# A nanobody against a Bacillaceae protease-like protein

The chemical problem at this site was to cover greasy side chains without stranding the polar groups among them. The target, a protease-like protein from Bacillaceae (possibly just one domain of it), offered a strand beside a helix, with leucines and a methionine close to an arginine, a glutamine and backbone groups available for hydrogen bonding. Every structure and binding effect described here was computed, and nothing was measured.

The target sequence: MKKPELLVTPQSLEHIKALLEAGADAFVIGEQQFGLRLAGEFSVDEVEEATKLIHAAGKKVYVAVNALFHNEKLEALADYLKDMQRIGVDRLIYGRPSSINYSS

The starting nanobody: QVQLQESGGGLVQAGGSLRLSCAASGGTFGLIYMGWFRQAPGKEREFVAASKRVDGSTYYADSVRGRFTISRDNAKNTVYLEMNSLKPEDTAVYYCAASSAFRIRVGDPDDYDFWGQGTQVTVSS

Folding the sequences together gives this model.
Amino acid sequence: MKKPELLVTPQSLEHIKALLEAGADAFVIGEQQFGLRLAGEFSVDEVEEATKLIHAAGKKVYVAVNALFHNEKLEALADYLKDMQRIGVDRLIYGRPSSINYSS
Amino acid sequence: QVQLQESGGGLVQAGGSLRLSCAASGGTFGLIYMGWFRQAPGKEREFVAASKRVDGSTYYADSVRGRFTISRDNAKNTVYLEMNSLKPEDTAVYYCAASSAFRIRVGDPDDYDFWGQGTQVTVSS
Repeated sequence: MKKPELLVTPQSLEHIKALLEAGADAFVIGEQQFGLRLAGEFSVDEVEEATKLIHAAGKKVYVAVNALFHNEKLEALADYLKDMQRIGVDRLIYGRPSSINYSS
Repeated sequence: QVQLQESGGGLVQAGGSLRLSCAASGGTFGLIYMGWFRQAPGKEREFVAASKRVDGSTYYADSVRGRFTISRDNAKNTVYLEMNSLKPEDTAVYYCAASSAFRIRVGDPDDYDFWGQGTQVTVSS
């Protein structure tokens, strides 16, 4: 049976380092305009920096896309997803994060 | 929570055409890949076609290339499969499938997170 994944919502790039030391397996980040219940606001550039750090530790990056969208946001969403693909984000999250979410 | 609902299946004569639709609901903006598999009686589920949201890439099994066309309407969260020049060997239950991952093996059903209930396509001689 596969070990459960420890999923966290970091507040900042500095918080990510502490969560990696604490044994986190996957990190939910992104811009709050697209993702609900994120602990911090990560610009596209900050998602890129976070992804490099997390992947260097062999861990996963998920980006939340679970806010309600109207049609006028679809072009911005398309650009955002293109950036997430370029950065190397592992997966989108569209539901609630794990029940073991932490505040830092 | 994500739900996929297929429609458009039915009975058609060989050489005919049919259009399948799969509407996604619940959390649908996180679906990077959407596509189709099919399963004939006594056979394994096989890949038919898929579309990737970010760059619009499309993928086809060799058996359907040139006859089937996949398309996607992101505003409606719907994927379509236009099936032309249908053959009796296309007879199967067609399943809509989707993944939220940015990289998958498109032909591997284990890489898809969500599945529809299936719609029957029957092609008579």

Numbering is sequential along each chain and follows no antibody scheme. In the starting model, the binder's CDR3 loop paired with the target backbone at Asp90 and Leu92, CDR2 rested on the helix carrying Leu81, Lys82 and Gln85, and CDR1 reached toward Phe69, Leu74 and Leu77. A script chose the changes. Each mutant was made from the best design so far, the parent, and compared with it.

## The three loops along the strand and helix

The first change was G30I in CDR1, where the binder's glycine only grazed target Leu92 and Tyr94. It was predicted to be beneficial, and this mutant became the parent. Ile30 packed against target Val65, Leu77 and Leu92 and made a backbone hydrogen bond to Tyr94. The loop also resettled: binder Thr28 met target Leu68, Phe29 traded Phe69 and Leu74 for Tyr94, and framework Val2 left Tyr94. The isoleucine probably covered a hydrophobic patch that glycine, with no side chain, could not reach.

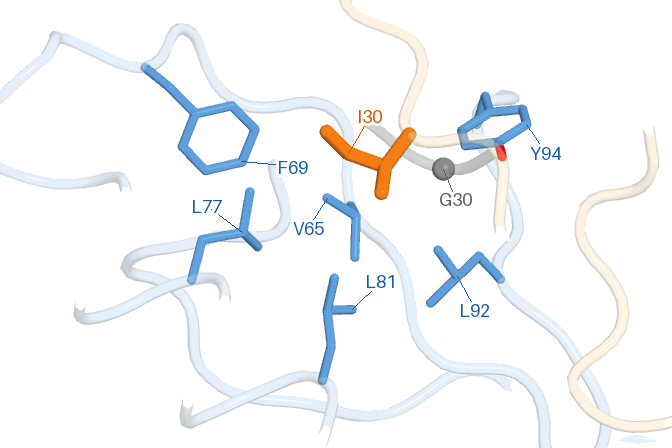
G30I with target Val65, Phe69, Leu77, Leu81, Leu92 and Tyr94, showing the old side chain in gray, the new one in orange and the target's residues in blue. Throughout, dashed lines are the polar contacts of just the one model drawn; some don't hold up in repeat predictions, and the text doesn't count them.

D55H + F102D changed CDR2 and CDR3 together. Binder Asp55 had brushed target Gln85, while Phe102 sat among Met84, Gln85, Val89, Arg91 and Leu92, its backbone bonded to that of Asp90. The predicted loss was large, and the model could not place the nanobody with confidence. A carboxylate in that mostly nonpolar pocket would be costly to strip of water, although the histidine may have contributed too.

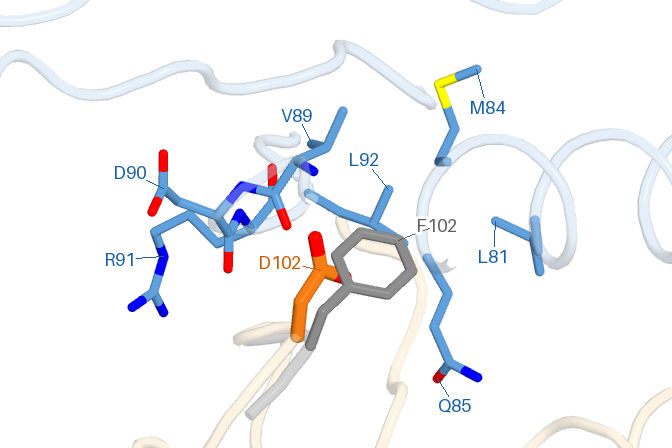
F102D laid onto the parent's pose, with target Leu81, Met84, Gln85, Val89, Asp90, Arg91 and Leu92.

S100R + F102D combined the same pocket change with one at binder Ser100. The serine had hydrogen-bonded to target Arg91, made two hydrogen bonds to the Leu92 backbone, and packed on Leu92 and Tyr94. By the model, this mutant was far less likely to bind, and no reliable pose emerged. Asp102 was again a suspect, but an arginine beside the target's Arg91 could also have been repelled.

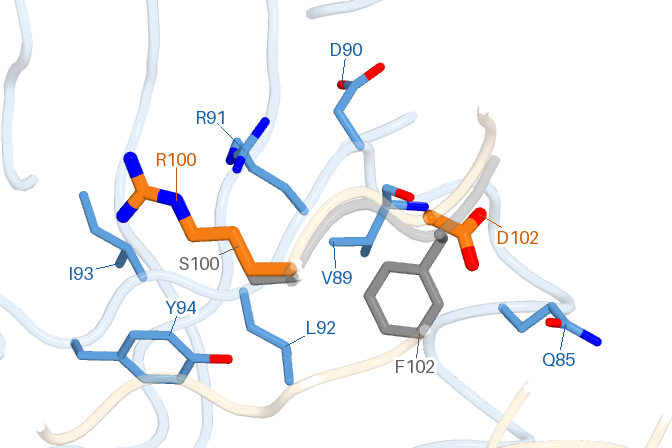
F102D and S100R laid onto the parent's pose, with target Gln85 and the stretch from Val89 to Tyr94.

In CDR1, T28L + F29L replaced a threonine resting on target Leu68 and a phenylalanine resting on Tyr94. Predicted binding was essentially unchanged, and the parent was kept. Leu28 spread across target Ala67, Leu68 and Phe69, but Leu29 scarcely reached Tyr94 and binder Ile30 lost Val65. Packing gained in one place may have offset packing lost in another.

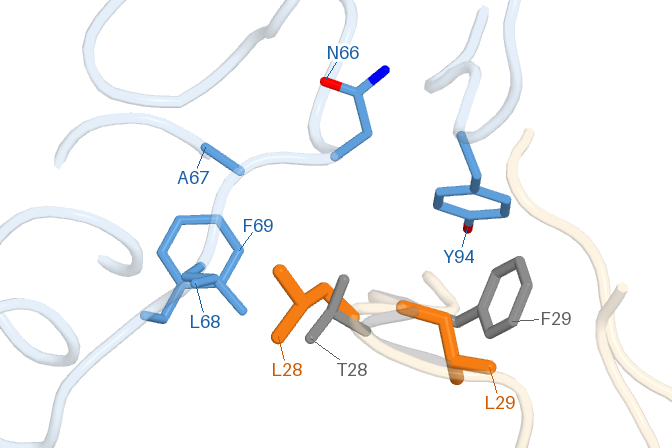
T28L and F29L with target Asn66, Ala67, Leu68, Phe69 and Tyr94.

## The nonpolar contacts and the backbone pairing

I30V + F102W shortened the binder side chain on target Val65, Leu77 and Leu92 and enlarged the ring in the pocket by Met84 and Val89. The pair was predicted to be strongly deleterious, leaving no trustworthy complex. Tryptophan may have been too bulky or valine too short; the two effects could not be separated.

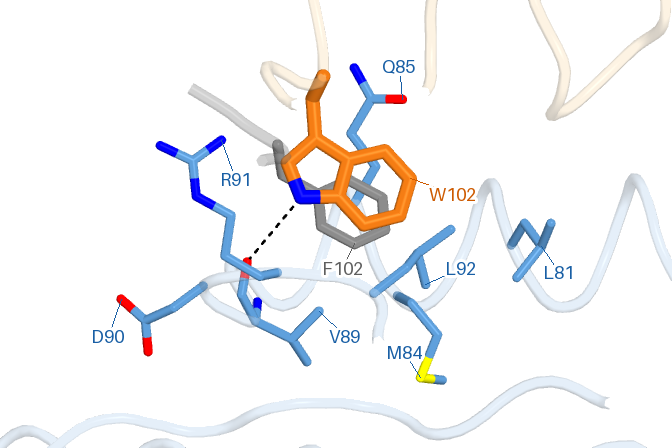
F102W with target Leu81, Met84, Gln85, Val89, Asp90, Arg91 and Leu92.

F102P, made alone, replaced the residue that both occupied that pocket and paired with the backbone of target Asp90. Predicted binding was greatly reduced, and the binder's position became uncertain. Proline has no backbone NH to donate, bends a strand and reaches much less far than phenylalanine, so it probably compromised both roles at once.

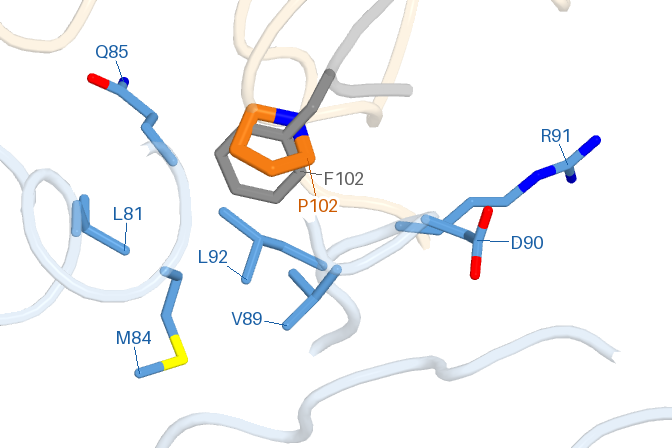
F102P with target Leu81, Met84, Gln85, Val89, Asp90, Arg91 and Leu92.

V54Y altered the CDR2 valine that lay against target Leu81, Lys82 and Gln85. The result was a large predicted loss, with no convincing pose. A plausible reading was that the loop sat too close to the helix to accommodate an aromatic ring.

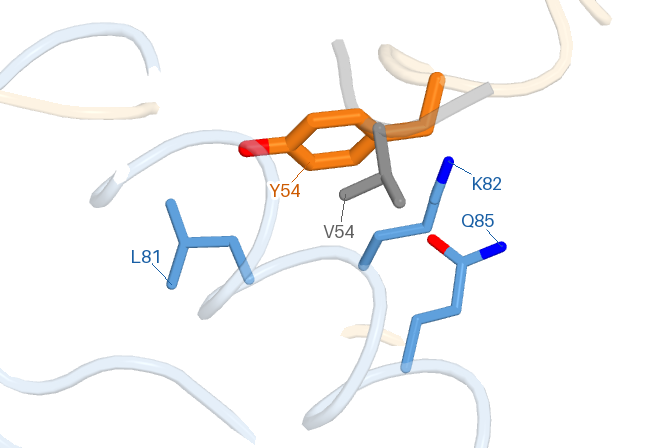
V54Y with target Leu81, Lys82 and Gln85.

S100P + R103D exchanged the serine bonded to target Arg91 and Leu92, along with a CDR3 arginine that had no persistent target contact. The model made this mutant much less likely to bind. Pro100 merely packed on Arg91, with all of the serine's hydrogen bonds gone, and the nanobody shifted. Binder Thr28 now paired with the Tyr94 backbone and Phe29 moved to Arg91 and Ile93, while Ile30 left Leu77. Disrupted strand pairing was the likeliest cause, though the charge reversal at position 103 was not tested separately.

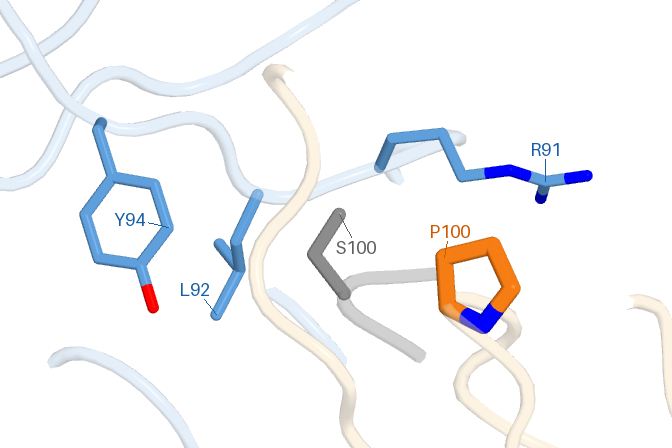
S100P with target Arg91, Leu92 and Tyr94.

F29I + I32F swapped two CDR1 side chains, the phenylalanine on target Tyr94 and the isoleucine on Leu92. The swap was predicted to be highly deleterious. The pose moved, leaving Ile29 without a steady partner and Phe32 on Tyr94. Binder Leu31 took over the patch of Val65, Leu77 and Leu92, while Ile30 lost Val65 and Leu92 and Thr28 lost Leu68. The loop's composition was the same, which suggested that the placement of each shape mattered more than overall hydrophobicity.

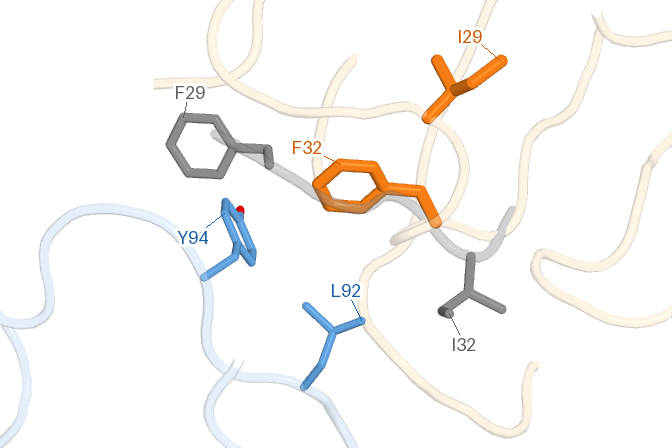
I32F and F29I with target Leu92 and Tyr94.

I30L + F102I put different aliphatic residues on the Val65 patch and in the Met84 pocket, two target surfaces that share Leu92. Predicted binding was sharply reduced, and no pose could be assigned with confidence. Both positions stayed nonpolar, so shape was the probable problem, at either site or at both.

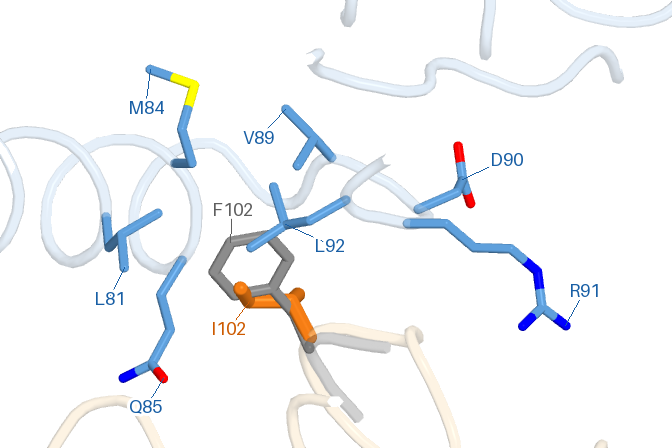
F102I with target Leu81, Met84, Gln85, Val89, Asp90, Arg91 and Leu92.

## Around target Arg91 and the helix face

S100Y + R103N again changed the serine that bonded to target Arg91 and Leu92 and the arginine that lacked a partner. This gave a predicted loss. Tyr100 kept the backbone pairing with Leu92 and still packed on Leu92 and Tyr94, but the bond to Arg91 and the additional bond to the Leu92 backbone disappeared. Asn103 made no lasting contact. With the arginine and proline mutants, this suggested that position 100 suited a small hydroxyl, though each carried a second change.

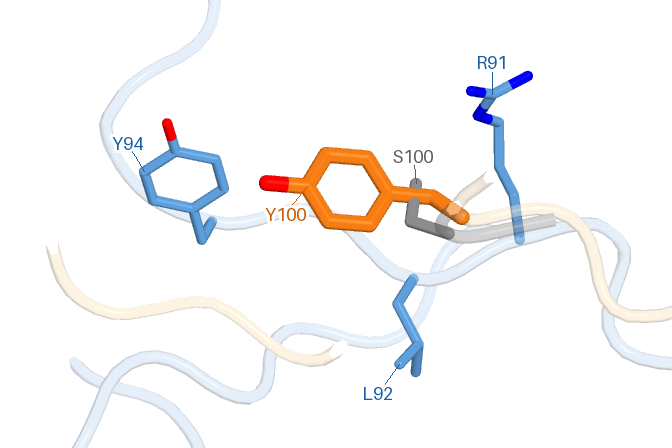
S100Y with target Arg91, Leu92 and Tyr94.

I32V + A101D trimmed the binder's isoleucine on target Leu92 and put a charge in place of the alanine that packed on Arg91. Binding was far less likely by the model, which found no dependable arrangement. An aspartate might pair with Arg91, but it would also lie near target Asp90, and the valine may have weakened the packing. Neither explanation could be checked without a pose.

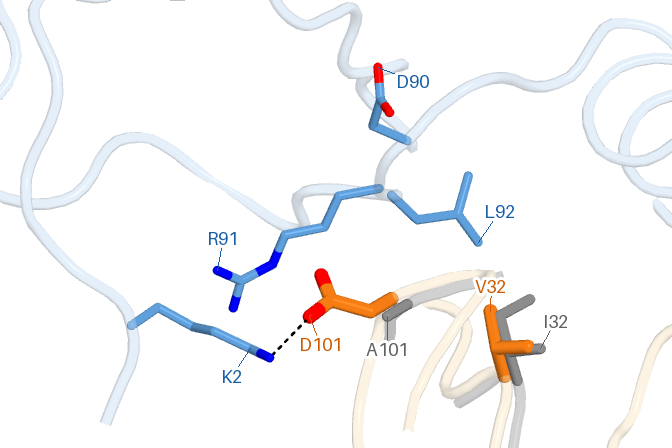
A101D and I32V with target Lys2, Asp90, Arg91 and Leu92.

V54S made the side chain on target Leu81, Lys82 and Gln85 smaller and polar. It was predicted to be severely deleterious, again without a well-defined complex. Since tyrosine had also fared badly, excess bulk could not be the only issue here. The valine's methyl groups probably supplied nonpolar contact that serine could not.

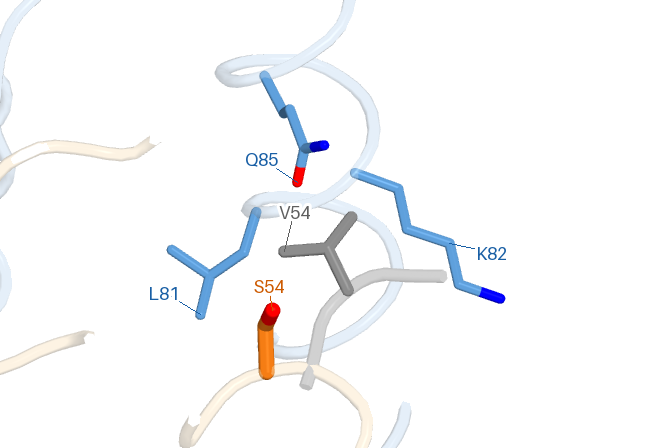
V54S with target Leu81, Lys82 and Gln85.

F102Y added a single hydroxyl to the ring lodged among target Met84, Gln85, Val89, Arg91 and Leu92. Predicted binding was reduced. Tyr102 stayed in the pocket, kept the Asp90 pairing and gained a hydrogen bond to the Leu81 backbone, and binder Arg53 also packed on Leu81. However, the ring lost Arg91, Ile30 lost Leu77 and its bond to Tyr94, and Ser100 no longer packed on Tyr94. Making room for the hydroxyl apparently cost more across the interface than the new bond returned.

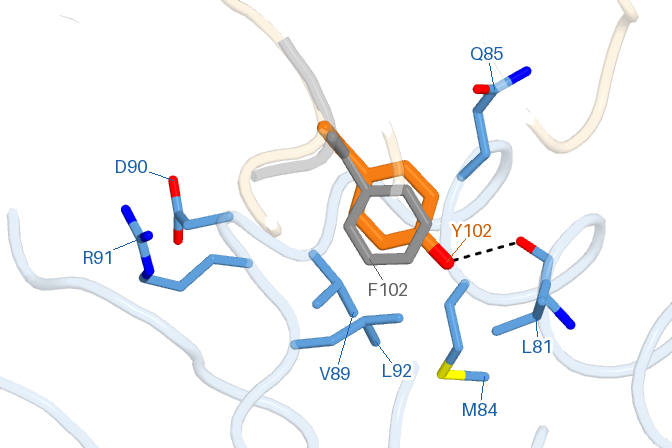
F102Y with target Leu81, Met84, Gln85, Val89, Asp90, Arg91 and Leu92.

V54L lengthened the binder's contact with helix residues Leu81, Lys82 and Gln85 by one carbon. A predicted loss followed, milder than with tyrosine or serine. Leu54 held Leu81 and Gln85 but not Lys82; binder Phe102 gained Leu81, and Ile30 lost Val65. All three substitutions were consistent with a spot that needed a side chain both nonpolar and compact.

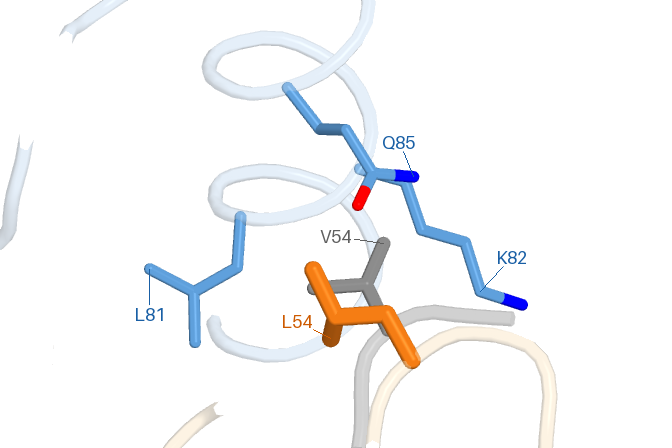
V54L with target Leu81, Lys82 and Gln85.

## The rim of the interface

K52E + F114L reversed the charge of a CDR2 lysine hydrogen-bonded to target Gln85 and shrank a CDR3 phenylalanine that packed on Tyr94. The pair was predicted to be beneficial, and this mutant became the parent. Glu52 still bonded to Gln85, while Leu114 made only glancing contact with Tyr94, so the contacts did not explain the gain. A negative charge may have been more comfortable near target Lys82, although no salt bridge appeared.

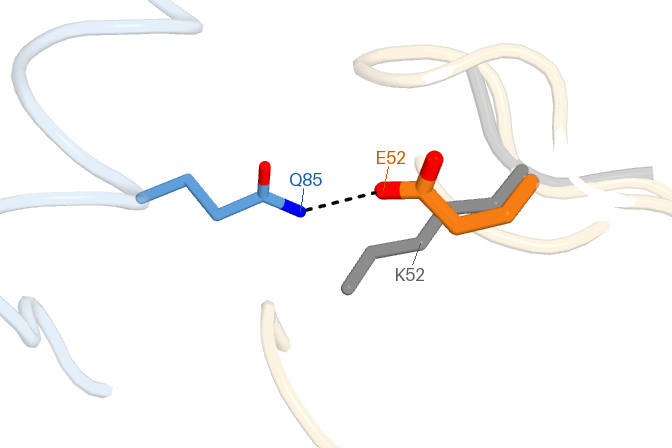
K52E with target Gln85.

T28V + E52L removed two polar groups from the new parent, in which Thr28 rested on target Asn66 and Glu52 bonded to Gln85. The model gave a large predicted loss. Val28 packed on Asn66, Ala67 and Leu68, but Leu52 hardly met Gln85 and could not hydrogen-bond with its side chain. That missing bond was the more obvious cause, though the valine could not be excluded.

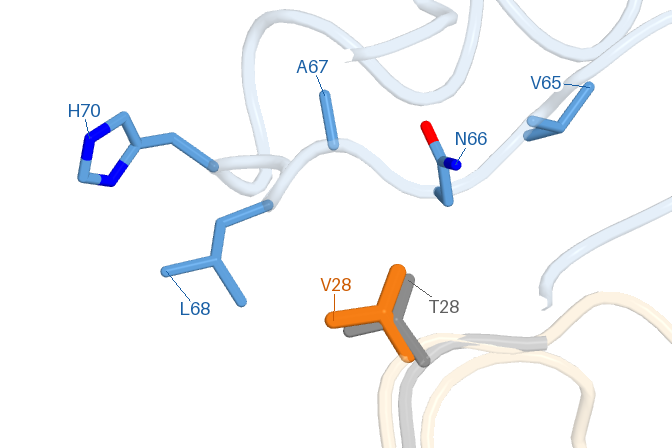
T28V with target Val65, Asn66, Ala67, Leu68 and His70.

D113L replaced the CDR3 aspartate that formed a salt bridge with target Arg91. This mutant was less likely to bind, by the model. Leu113 found no steady partner, and binder Ser100 lost its own hydrogen bond to Arg91. The aspartate had probably both balanced the arginine's charge and held it in position for the serine.

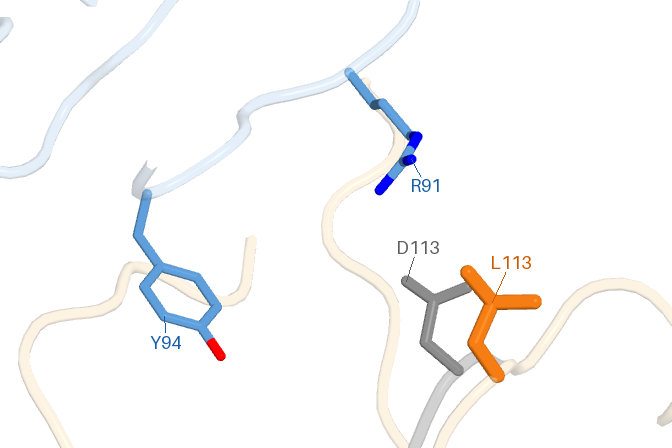
D113L with target Arg91 and Tyr94.

E52K returned lysine to the position bonded to target Gln85 while retaining Leu114. The reversion was predicted to be deleterious, even though Lys52 also hydrogen-bonded to Gln85. This isolated a preference for glutamate in this background, perhaps electrostatic, since the bond alone did not distinguish the two. It did not show whether F114L helped by itself.

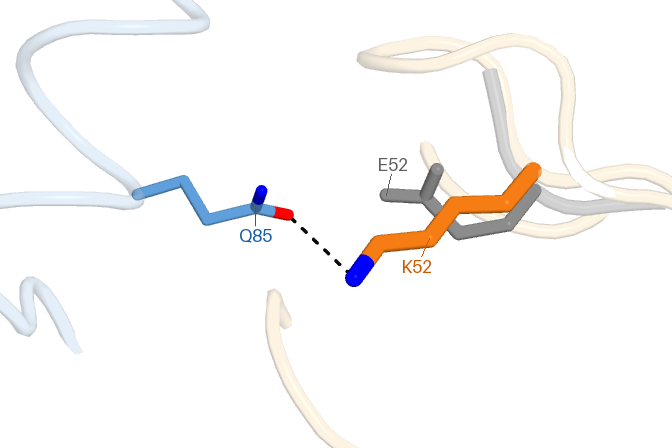
E52K with target Gln85.

## The interface as a whole

The best design carried G30I + K52E + F114L. Its predicted binding was greatly improved over the start, and its modelled interface was moderately confident.

The final sequence: QVQLQESGGGLVQAGGSLRLSCAASGGTFILIYMGWFRQAPGKEREFVAASERVDGSTYYADSVRGRFTISRDNAKNTVYLEMNSLKPEDTAVYYCAASSAFRIRVGDPDDYDLWGQGTQVTVSS

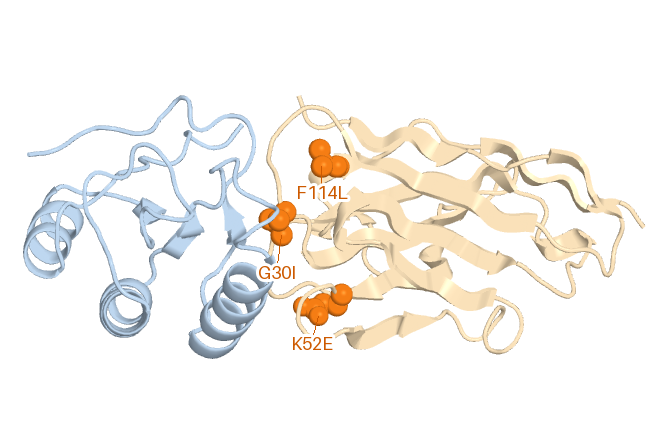
The final complex, with the target in pale blue, the binder in pale orange and the side chains that differ from the start as orange spheres.

The predictions favored a binder whose CDR3 paired with the target backbone at Asp90 and Leu92, with Phe102 in the pocket by Met84 and Val89. They favored closely fitted nonpolar residues on either side: Ile30 on target Val65 and Leu92, Ile32 on Leu92, and Val54 on the helix. Among polar contacts, they favored Ser100 and Asp113 together at target Arg91, and glutamate at position 52 facing Gln85. CDR1 positions 28 and 29 tolerated a pair of leucines without predicted benefit.

The predictions argued against proline in the paired strand, any tested replacement of Phe102 or Val54, and greasy residues in place of the polar partners of Arg91 and Gln85. That evidence was firmest where a change was made alone. Even an added hydrogen bond or wider packing brought no predicted gain when neighboring contacts were given up.